Interface chemistry of a minibinder against a bacterial DUF4280 protein

The site on this bacterial DUF4280 domain-containing protein poses a mixed chemical problem. Its strands present aliphatic and aromatic side chains, while the adjoining loops carry charges, amides and backbone groups that are costly to strip of water. The partner considered here is an 88-residue minibinder. All structures and binding outcomes come from computed models of the interface, and none has been tested experimentally.

Target sequence: MPGSVLTTQSQMQCPHGGRVQATSSNTKVSAGTGAYVLRMNDTFTIVGCPYQMPAPSGTVPSPCMRVQWLIADRRTQAGQQPTLSETSVGLCFSAQQVPQGNVKVVSTQGKAKSQ

Starting binder sequence: GDIDEENDFDSPDSFLKILGAKEVIFKPISDDSLEVDAINDDGDKFKFKMDLDKSQKDKLLKYVEEAIKKGSKYWSIDKDGNPILKKR

This is the structural model for those sequences.
Amino acid sequence: MPGSVLTTQSQMQCPHGGRVQATSSNTKVSAGTGAYVLRMNDTFTIVGCPYQMPAPSGTVPSPCMRVQWLIADRRTQAGQQPTLSETSVGLCFSAQQVPQGNVKVVSTQGKAKSQ
Amino acid sequence: GDIDEENDFDSPDSFLKILGAKEVIFKPISDDSLEVDAINDDGDKFKFKMDLDKSQKDKLLKYVEEAIKKGSKYWSIDKDGNPILKKR
């Protein structure tokens, strides 16, 4: 179903509270002042994830470091790349490429929808 | 820049490459969660959970159904309705 489009001003987190930082080459398509639409091929890094992975001797740090999107919009593009919305599914990975859950959208704009 | 393979971003092969997996099955656990069971290229099994609401699960299922209708060689649905993604 349609969801509010994600932009450079959207707030997203990993399942553990790390914050997603999006870097986009899109300077053309916006959903509000300074809010440029994010695409599947943009770069998504995670900072501040505190996740500790279980280990035999207790726990070891395994912070989420990046997002890779599994499901993007099928019908909406910006610069010939699929856009992203609240209903998109992105996976959060550690530096060891361990998938550690999916992205949570904390806030985005409420007017532009994409699918 | 312009030499990127843009058509591969929605490709199931890209997701398999990202996970280093040759087979992935998406199993429901509850109304708001889904287990991903995977087998890597070395034959080792791993799994993880996704917390997806109904709209996200419906989007995933629609994506899979459309891929199958378009003749995907990677996606299938098992008898229980679970999407399966498999290397050729």
């Amino acid at each position: 179903m349609p969801g509010s489009v994600l932009t450079t001003q959207s707030q997203m987190q990993c399942p553990h509270g790390g914050r997603v930082q999006a870097t986009s080459s899109n300077t053309k398509v916006s959903a509000g002042t300074g809010a440029y639409v994010l695409r599947m091929n943009d770069t998504f890094t995670i900072v501040g994830c505190p996740y500790q992975m279980p280990a035999p001797s207790g726990t070891v740090p395994s912070p989420c470091m990046r997002v890779q999107w599994l499901i993007a919009d099928r019908r909406t593009q910006a610069g010939q790349q699929p856009t992203l919305s609240e209903t998109s599914v992105g996976l959060c990975f550690s530096a060891q490429q361990v998938p550690q859950g999916n992205v949570k959208v904390v806030s985005t704009q409420g007017k532009a929808k994409s699918q | 820049g312009d030499i990127d393979e843009e058509n591969d971003f929605d490709s199931p092969d890209s997701f398999l490459k990202i996970l280093g997996a040759k087979e992935v099955i998406f199993k429901p656990i509850s109304d708001d969660s889904l287990e991903v069971d995977a087998i890597n290229d070395d034959g080792d099994k791993f799994k993880f959970k996704m917390d997806l609401d109904k709209s996200q699960k419906d989007k995933l299922l629609k994506y899979v159904e459309e891929a199958i209708k378009k003749g995907s060689k990677y996606w299938s649905i098992d008898k229980d309705g679970n999407p399966i993604l498999k290397k050729r």

At the start, the binder's first helix lays Phe15 and Ile18 against the target's strands, its third strand rests Phe48 and Met50 on target Leu91, and its second helix meets the loops around target Arg74 and Thr87. Each variant is made from, and compared with, the best design so far, called the incumbent. Edited residues always belong to the binder.

Asp2 to Tyr with Ile18 to His is predicted to weaken binding. Loop position 2 makes no lasting contact in either form. His18 keeps the isoleucine's packing against target Gln68 and Phe93 and adds hydrogen bonds to target Arg66 and Gln68, so the contacts do not readily explain the decline.

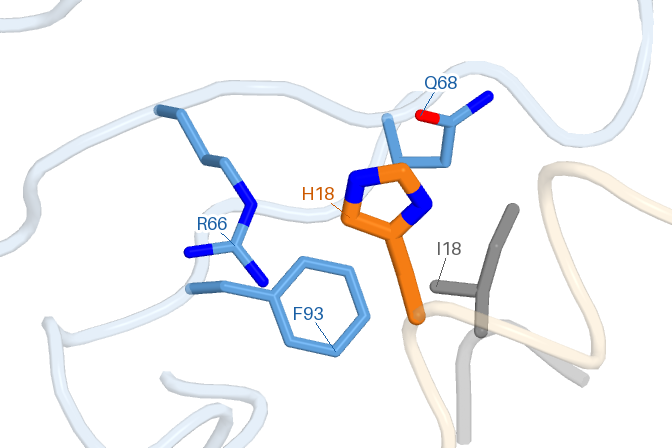
Ile18 to His beside target Arg66, Gln68 and Phe93, with the old side chain gray, the new one orange and target residues blue. Each close-up shows one of several predicted models, with close polar atoms joined by dashes; the text follows the consensus of the predictions, so the two can differ.

With Met50 to Tyr and Asp51 to Gln, predicted binding is much weaker. In the incumbent, Met50 lies against target Leu91 and Asn102, and the backbone of Asp51 hydrogen bonds to that asparagine. The variant cannot be placed reliably, perhaps because a rigid ring fits poorly where methionine can bend.

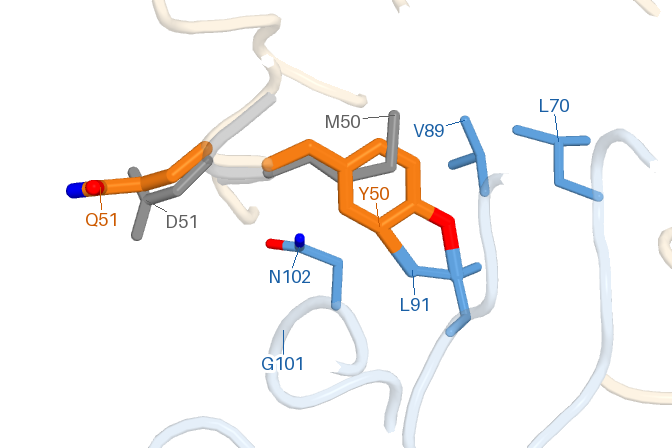
Met50 to Tyr and Asp51 to Gln near target Val89, Leu91 and Asn102.

Lys49 to Gly and Leu52 to Pro are expected to reduce affinity greatly. Lys49 only grazes target Gly101, whereas Leu52, in the following loop, rests on target Val89. No dependable binding arrangement emerges. Flexible glycine and constrained proline may both disturb the backbone around the end of the third strand.

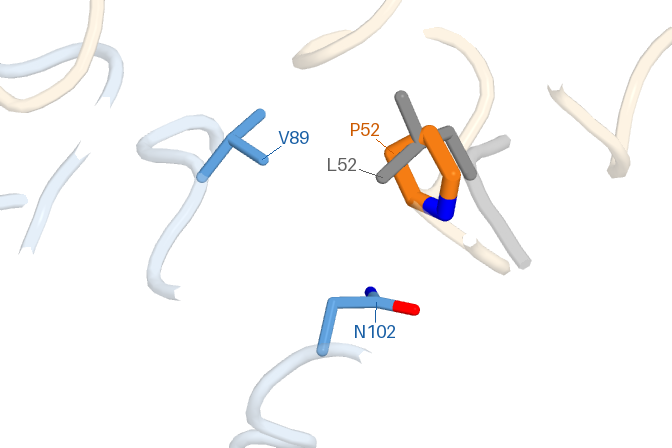
Leu52 to Pro, overlaid on the earlier pose, with target Val89 and Asn102.

Combining Asp10 to Phe with Ser55 to Tyr sharply weakens predicted binding. The loop aspartate merely brushes target Met40, as the helical serine does target Met1 and Thr87. Such light contacts do not explain why the variant's placement becomes uncertain, although the rings may be too bulky.

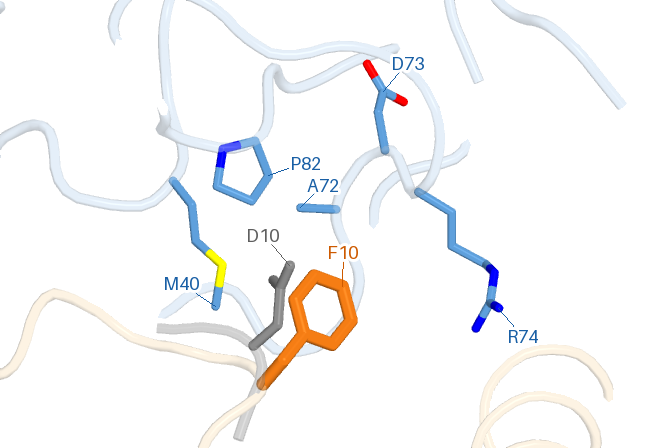
Asp10 to Phe among target Met40, Ala72, Asp73 and Arg74.

Asp10 to Gly, Phe15 to Met and Gln56 to Glu together lower the expected affinity. Met15 preserves the contact with target Leu70, and Gly10 gives up little. On the second helix, however, Glu56 loses the glutamine's packing on target Thr87 and its hydrogen bond to the Ser88 backbone, plausibly because a carboxylate lacks the amide's donor. Binder Lys59 also loses its salt bridge to target Asp73.

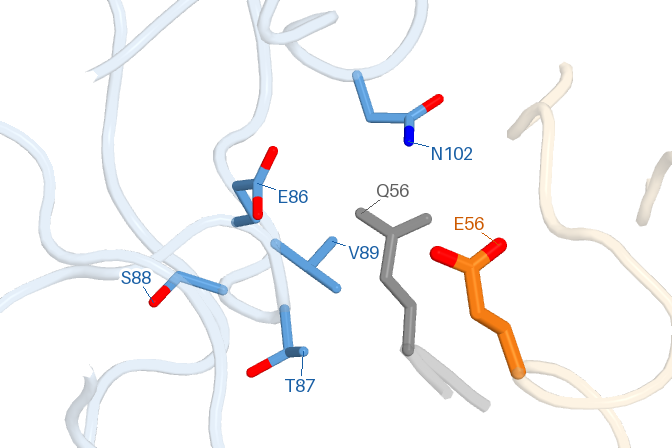
Gln56 to Glu beside target Thr87, Ser88 and Val89.

Predicted binding is far weaker after Ile18 to Val, Phe26 to Arg and Gln56 to Met. The complex is too uncertain to assign new contacts. Valine shortens the side chain facing target Phe93, and methionine removes the amide near target Ser88. Phe26, in the first strand, has no steady target partner, so any harm from arginine may act through the fold.

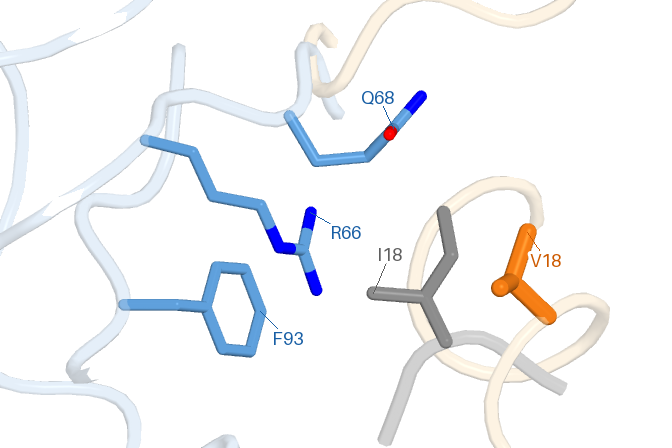
Ile18 to Val, overlaid on the earlier pose, with target Arg66, Gln68 and Phe93.

Ile18 to Ala with Glu66 to Lys leaves predicted binding about the same, and the starting design remains the incumbent. Alanine still reaches target Gln68 and Phe93. On the second helix, Lys66 lies against target Arg74 without the glutamate's salt bridge, but binder Glu6 now pairs with that arginine, which may compensate.

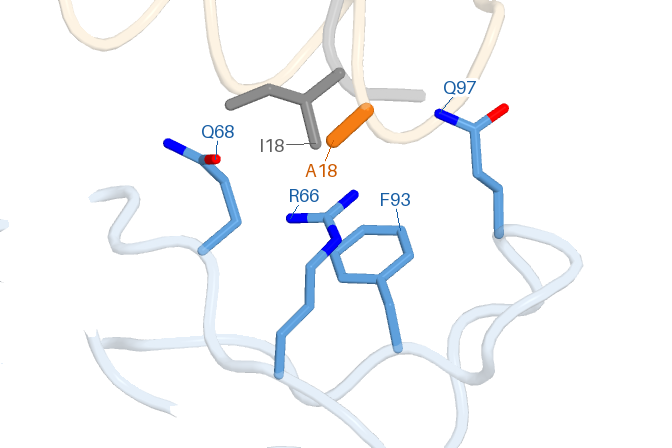
Ile18 to Ala near target Arg66, Gln68, Phe93 and Gln97.

Asp51 to Thr and Ser55 to Lys are predicted to strengthen binding, and this variant becomes the incumbent. Thr51 retains the backbone hydrogen bond to target Asn102, while Lys55 packs against target Met1 and Thr87, which serine scarcely reached. Lysine's long methylene chain and threonine's preference for strands could each contribute.

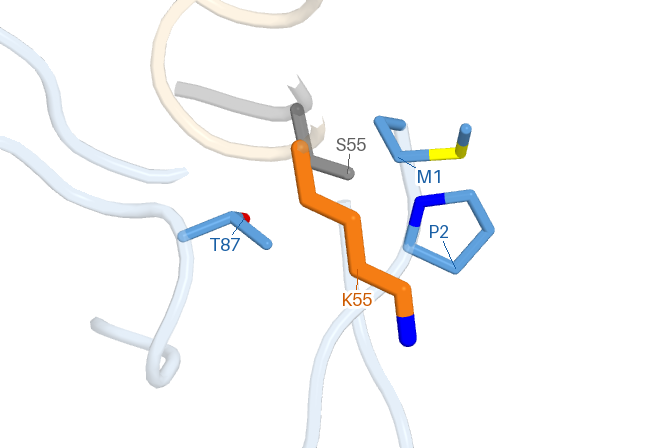
Ser55 to Lys beside target Met1, Pro2 and Thr87.

Expected affinity falls steeply with Ile18 to Ser, Leu52 to Tyr and Gln56 to Ser. Ser18 hydrogen bonds to target Arg66 but gives up packing on Gln68 and Leu70. Tyr52 leaves target Val89 for Leu91 and Asn102, and Ser56 bonds to target Asn102 instead of Ser88. The binder shifts and its Thr51 backbone bond disappears, suggesting that the new contacts come at the expense of the strand's alignment.

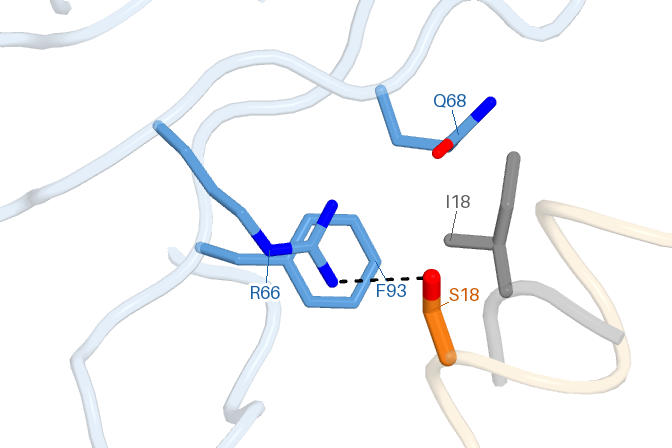
Ile18 to Ser with target Arg66, Gln68 and Phe93, the old binder overlaid on the new pose.

Phe9 to Trp, Asp10 to Gln and Met50 to Phe are expected to reduce affinity. Loop residue Phe9 sits against target Met40 and Pro82, whereas the larger tryptophan only skims Met40 and Asn41, and Gln10 adds little. Phe50 keeps the methionine's partners and gains target Val89. The lost loop packing is thus the most visible cost, though its share is unknown.

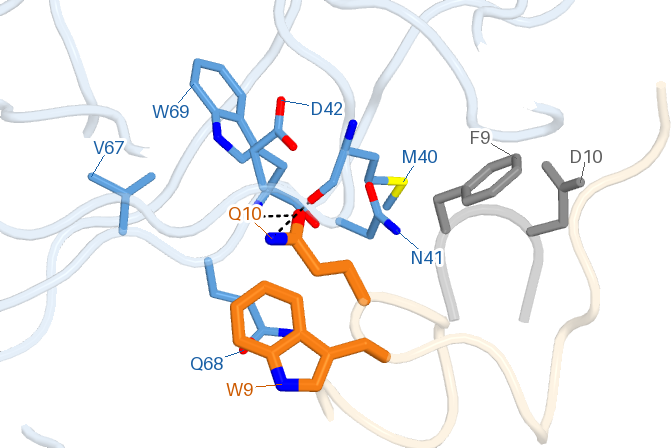
Phe9 to Trp and Asp10 to Gln near target Met40 and Asn41, the old binder overlaid on the new pose.

Glu6 to Asp with Phe46 to Tyr makes no appreciable difference to predicted binding, and the incumbent stands. Neither acid at loop position 6 holds a target contact, and either ring at position 46, in the third strand, lies on target Pro99.

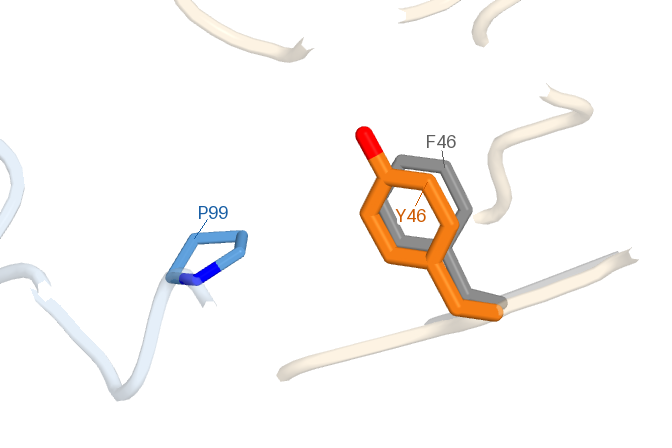
Phe46 to Tyr beside target Pro99.

Predicted binding is stronger with Glu6 to Asp, Ala38 to Ile and Lys59 to Val, and all three are carried forward. Asp6 lightly touches target Arg74, as Ile38 in the second strand does target Pro99. Val59 makes only glancing contacts, surrendering the lysine's salt bridge to target Asp73 and hydrogen bonds to Ser85 and Thr87. The contacts do not explain the gain; better internal packing or a smaller desolvation cost is possible.

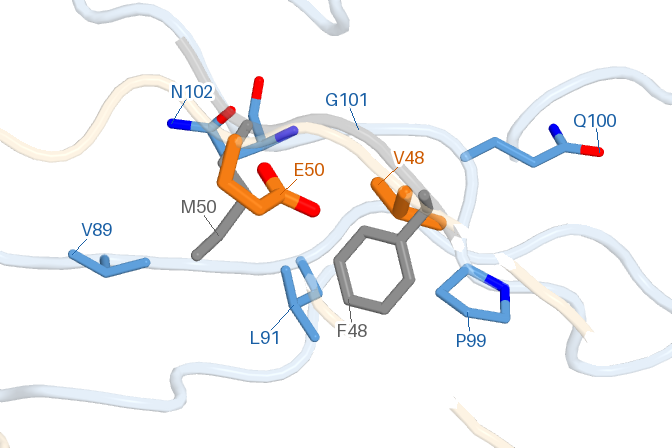
Met50 to Glu and Phe48 to Val near target Leu91, Pro99 and Asn102.



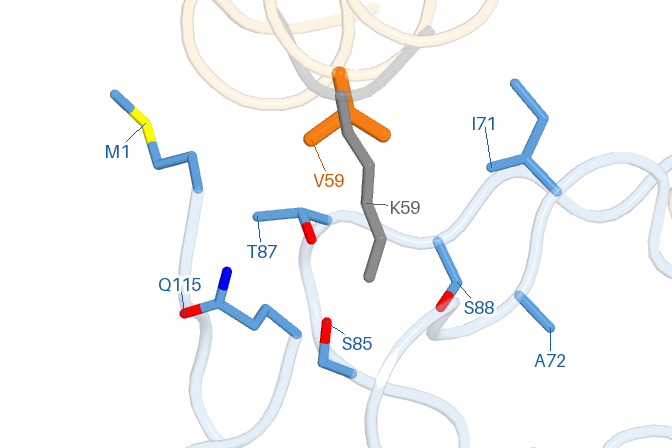
Lys59 to Val among target Met1, Ile71, Ser85 and Thr87.

Just before those three edits are made, the preceding incumbent also gives rise to a variant with Phe48 to Val, Met50 to Glu and Tyr63 to Arg, which is predicted to weaken binding severely and is not kept. It removes the ring on target Leu91 and Pro99, puts a charge beside that leucine and replaces the tyrosine on target Ile71. No reliable complex results, plausibly because too much nonpolar cover is lost.

In the Val59 incumbent, Phe46 to Tyr and Asp80 to Asn leave expected affinity essentially unchanged and are not retained. In this background neither the strand position nor the loop position engages the target steadily, before or after editing.

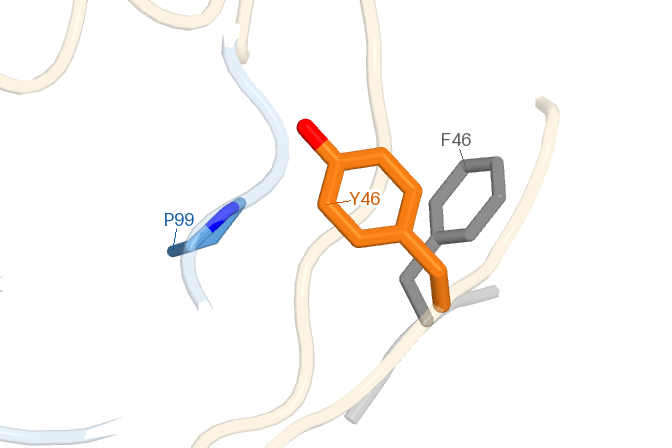
Phe46 to Tyr shown with target Pro99.

Asn7 to Gln, Phe48 to Asn and Tyr63 to Arg make predicted binding much weaker. Gln7 loses the loop's contact with target Pro82. Asn48 hydrogen bonds to the backbone of target Gly101 but no longer covers Leu91, and the binder shifts. Arg63 bonds to the backbone of target Ala72 while bringing positive charge close to Arg74. Lost packing and repulsion probably outweigh the new bonds.

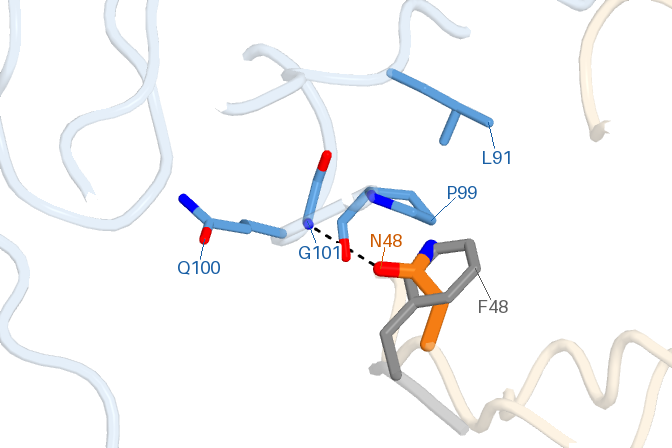
Phe48 to Asn beside target Leu91, Pro99 and Gly101.

Asp10 to Asn, Pro28 to Phe and Phe46 to Tyr are expected to enhance affinity, giving a new incumbent. Where Asp10 only grazed target Arg74, Asn10 packs against Ala72 and hydrogen bonds to the backbones of target Ala72 and Asp73, plausibly using the donor that aspartate lacks. Tyr46 meets target Pro99, while Phe28 in the first strand has no steady partner. Since the tyrosine appeared in two neutral variants, Asn10 is the likelier contributor, although no variant isolates it.

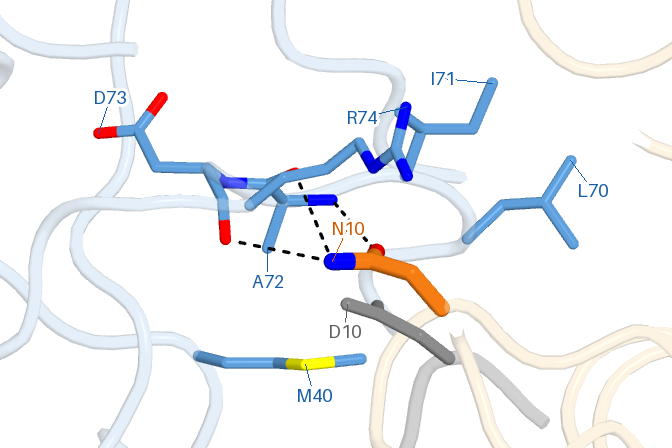
Asp10 to Asn near target Ala72, Asp73 and Arg74.

A large drop in predicted binding follows Phe9 to Leu, Phe48 to Met and Leu60 to Glu. The edits remove one ring from target Met40, Gln81 and Pro82 and another from target Leu91, Pro99 and Gly101, and they place a charge where the second helix meets target Ile71. Any of these could explain why no trustworthy arrangement is found.

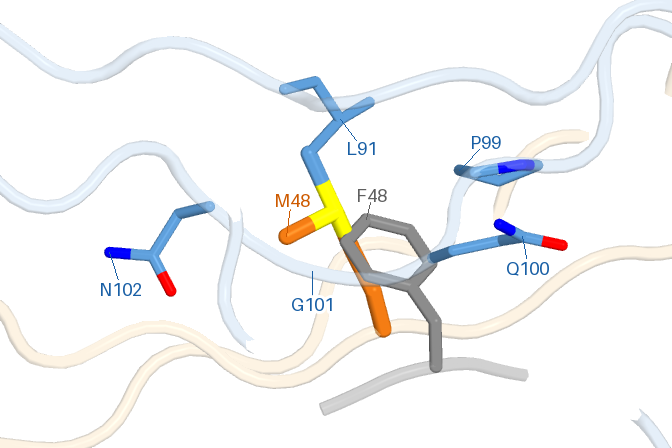
Phe48 to Met among target Leu91, Pro99 and Gly101.

Ile3 to Val, Phe48 to Asp and Leu52 to Phe are predicted to weaken binding greatly. The binder sits differently, with Asp48 meeting target Tyr51 and Pro54, and Phe52 lying on target Gly101 instead of Val89. Val3 loses only a faint touch on target Arg74. A carboxylate seems ill suited to the nonpolar patch that Phe48 occupied.

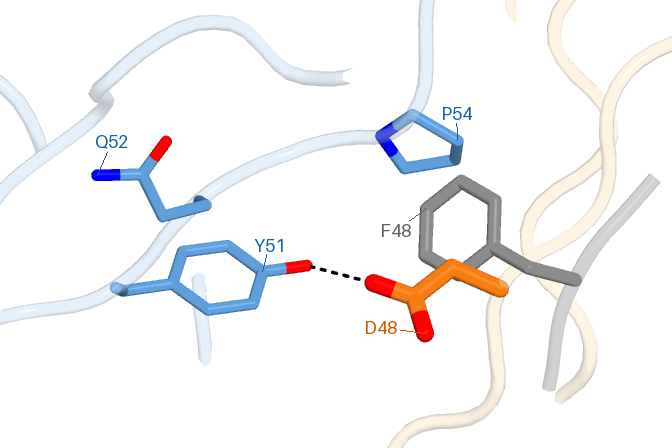
Phe48 to Asp with target Tyr51, Gln52 and Pro54, the old binder overlaid on the new pose.

With Ile3 to Phe, Tyr46 to Arg and Phe48 to Asn, expected affinity is lower. Phe3 finds no lasting partner. Arg46 and Asn48 exchange ring packing for hydrogen bonds to the backbones of target Gln97 and Pro99, respectively. The binder shifts, and its Met50 and Thr51 lose hold of target Asn102, so polar bonds again appear a poor substitute for aromatic packing.

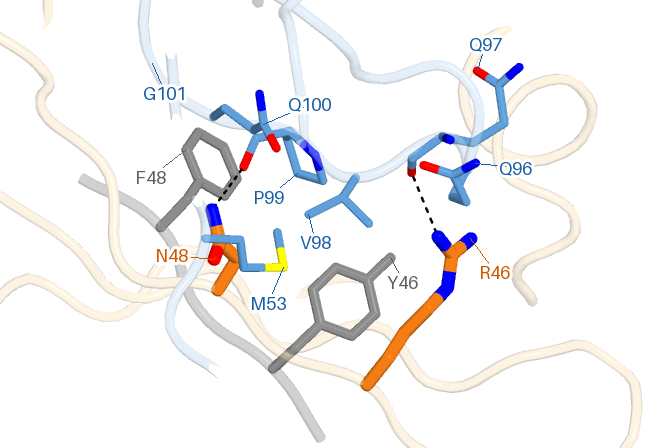
Phe48 to Asn and Tyr46 to Arg near target Gln97, Val98 and Pro99.

The best design overall therefore carries Glu6 to Asp, Asp10 to Asn, Pro28 to Phe, Ala38 to Ile, Phe46 to Tyr, Asp51 to Thr, Ser55 to Lys and Lys59 to Val. Its interface is modelled with confidence, and its predicted binding is far stronger than that of the starting design.

Final binder sequence: GDIDEDNDFNSPDSFLKILGAKEVIFKFISDDSLEVDIINDDGDKYKFKMTLDKKQKDVLLKYVEEAIKKGSKYWSIDKDGNPILKKR

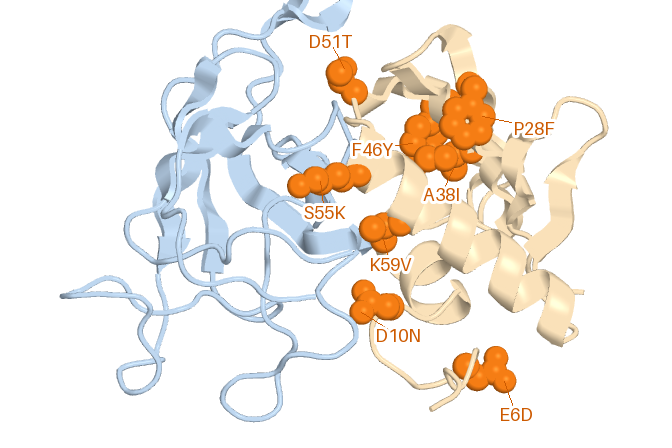
The final complex, with the target pale blue, the binder pale orange and side chains that differ from the start as orange spheres.

The predictions favor nonpolar cover over the target's strands: binder Phe48, Met50 and Leu19 on target Leu91, binder Leu52 on target Val89, and binder Phe15, Ile18 and Leu60 around target Leu70, Ile71 and Phe93. The preferred shapes appear to be a phenyl ring at 48, a flexible chain at 50 and leucine at 52, while position 18 can accept alanine. At the margins, the favored design lays Phe9 on target Met40 and Pro82, Tyr46 on target Pro99 and Lys55 along target Met1 and Thr87.

The favored polar contacts are the amides of binder Asn10 and Gln56 directed at target backbone, the binder's backbone at 51 bonded to target Asn102, and a seemingly replaceable salt bridge from binder Glu66 to target Arg74. Because edits always came in groups, these preferences remain inferences. Within that limit, the predictions disfavor polar or charged side chains at 48, 50 and 60, rings at 52, loss of the amide at 56, and new hydrogen bonds gained by giving up the central packing.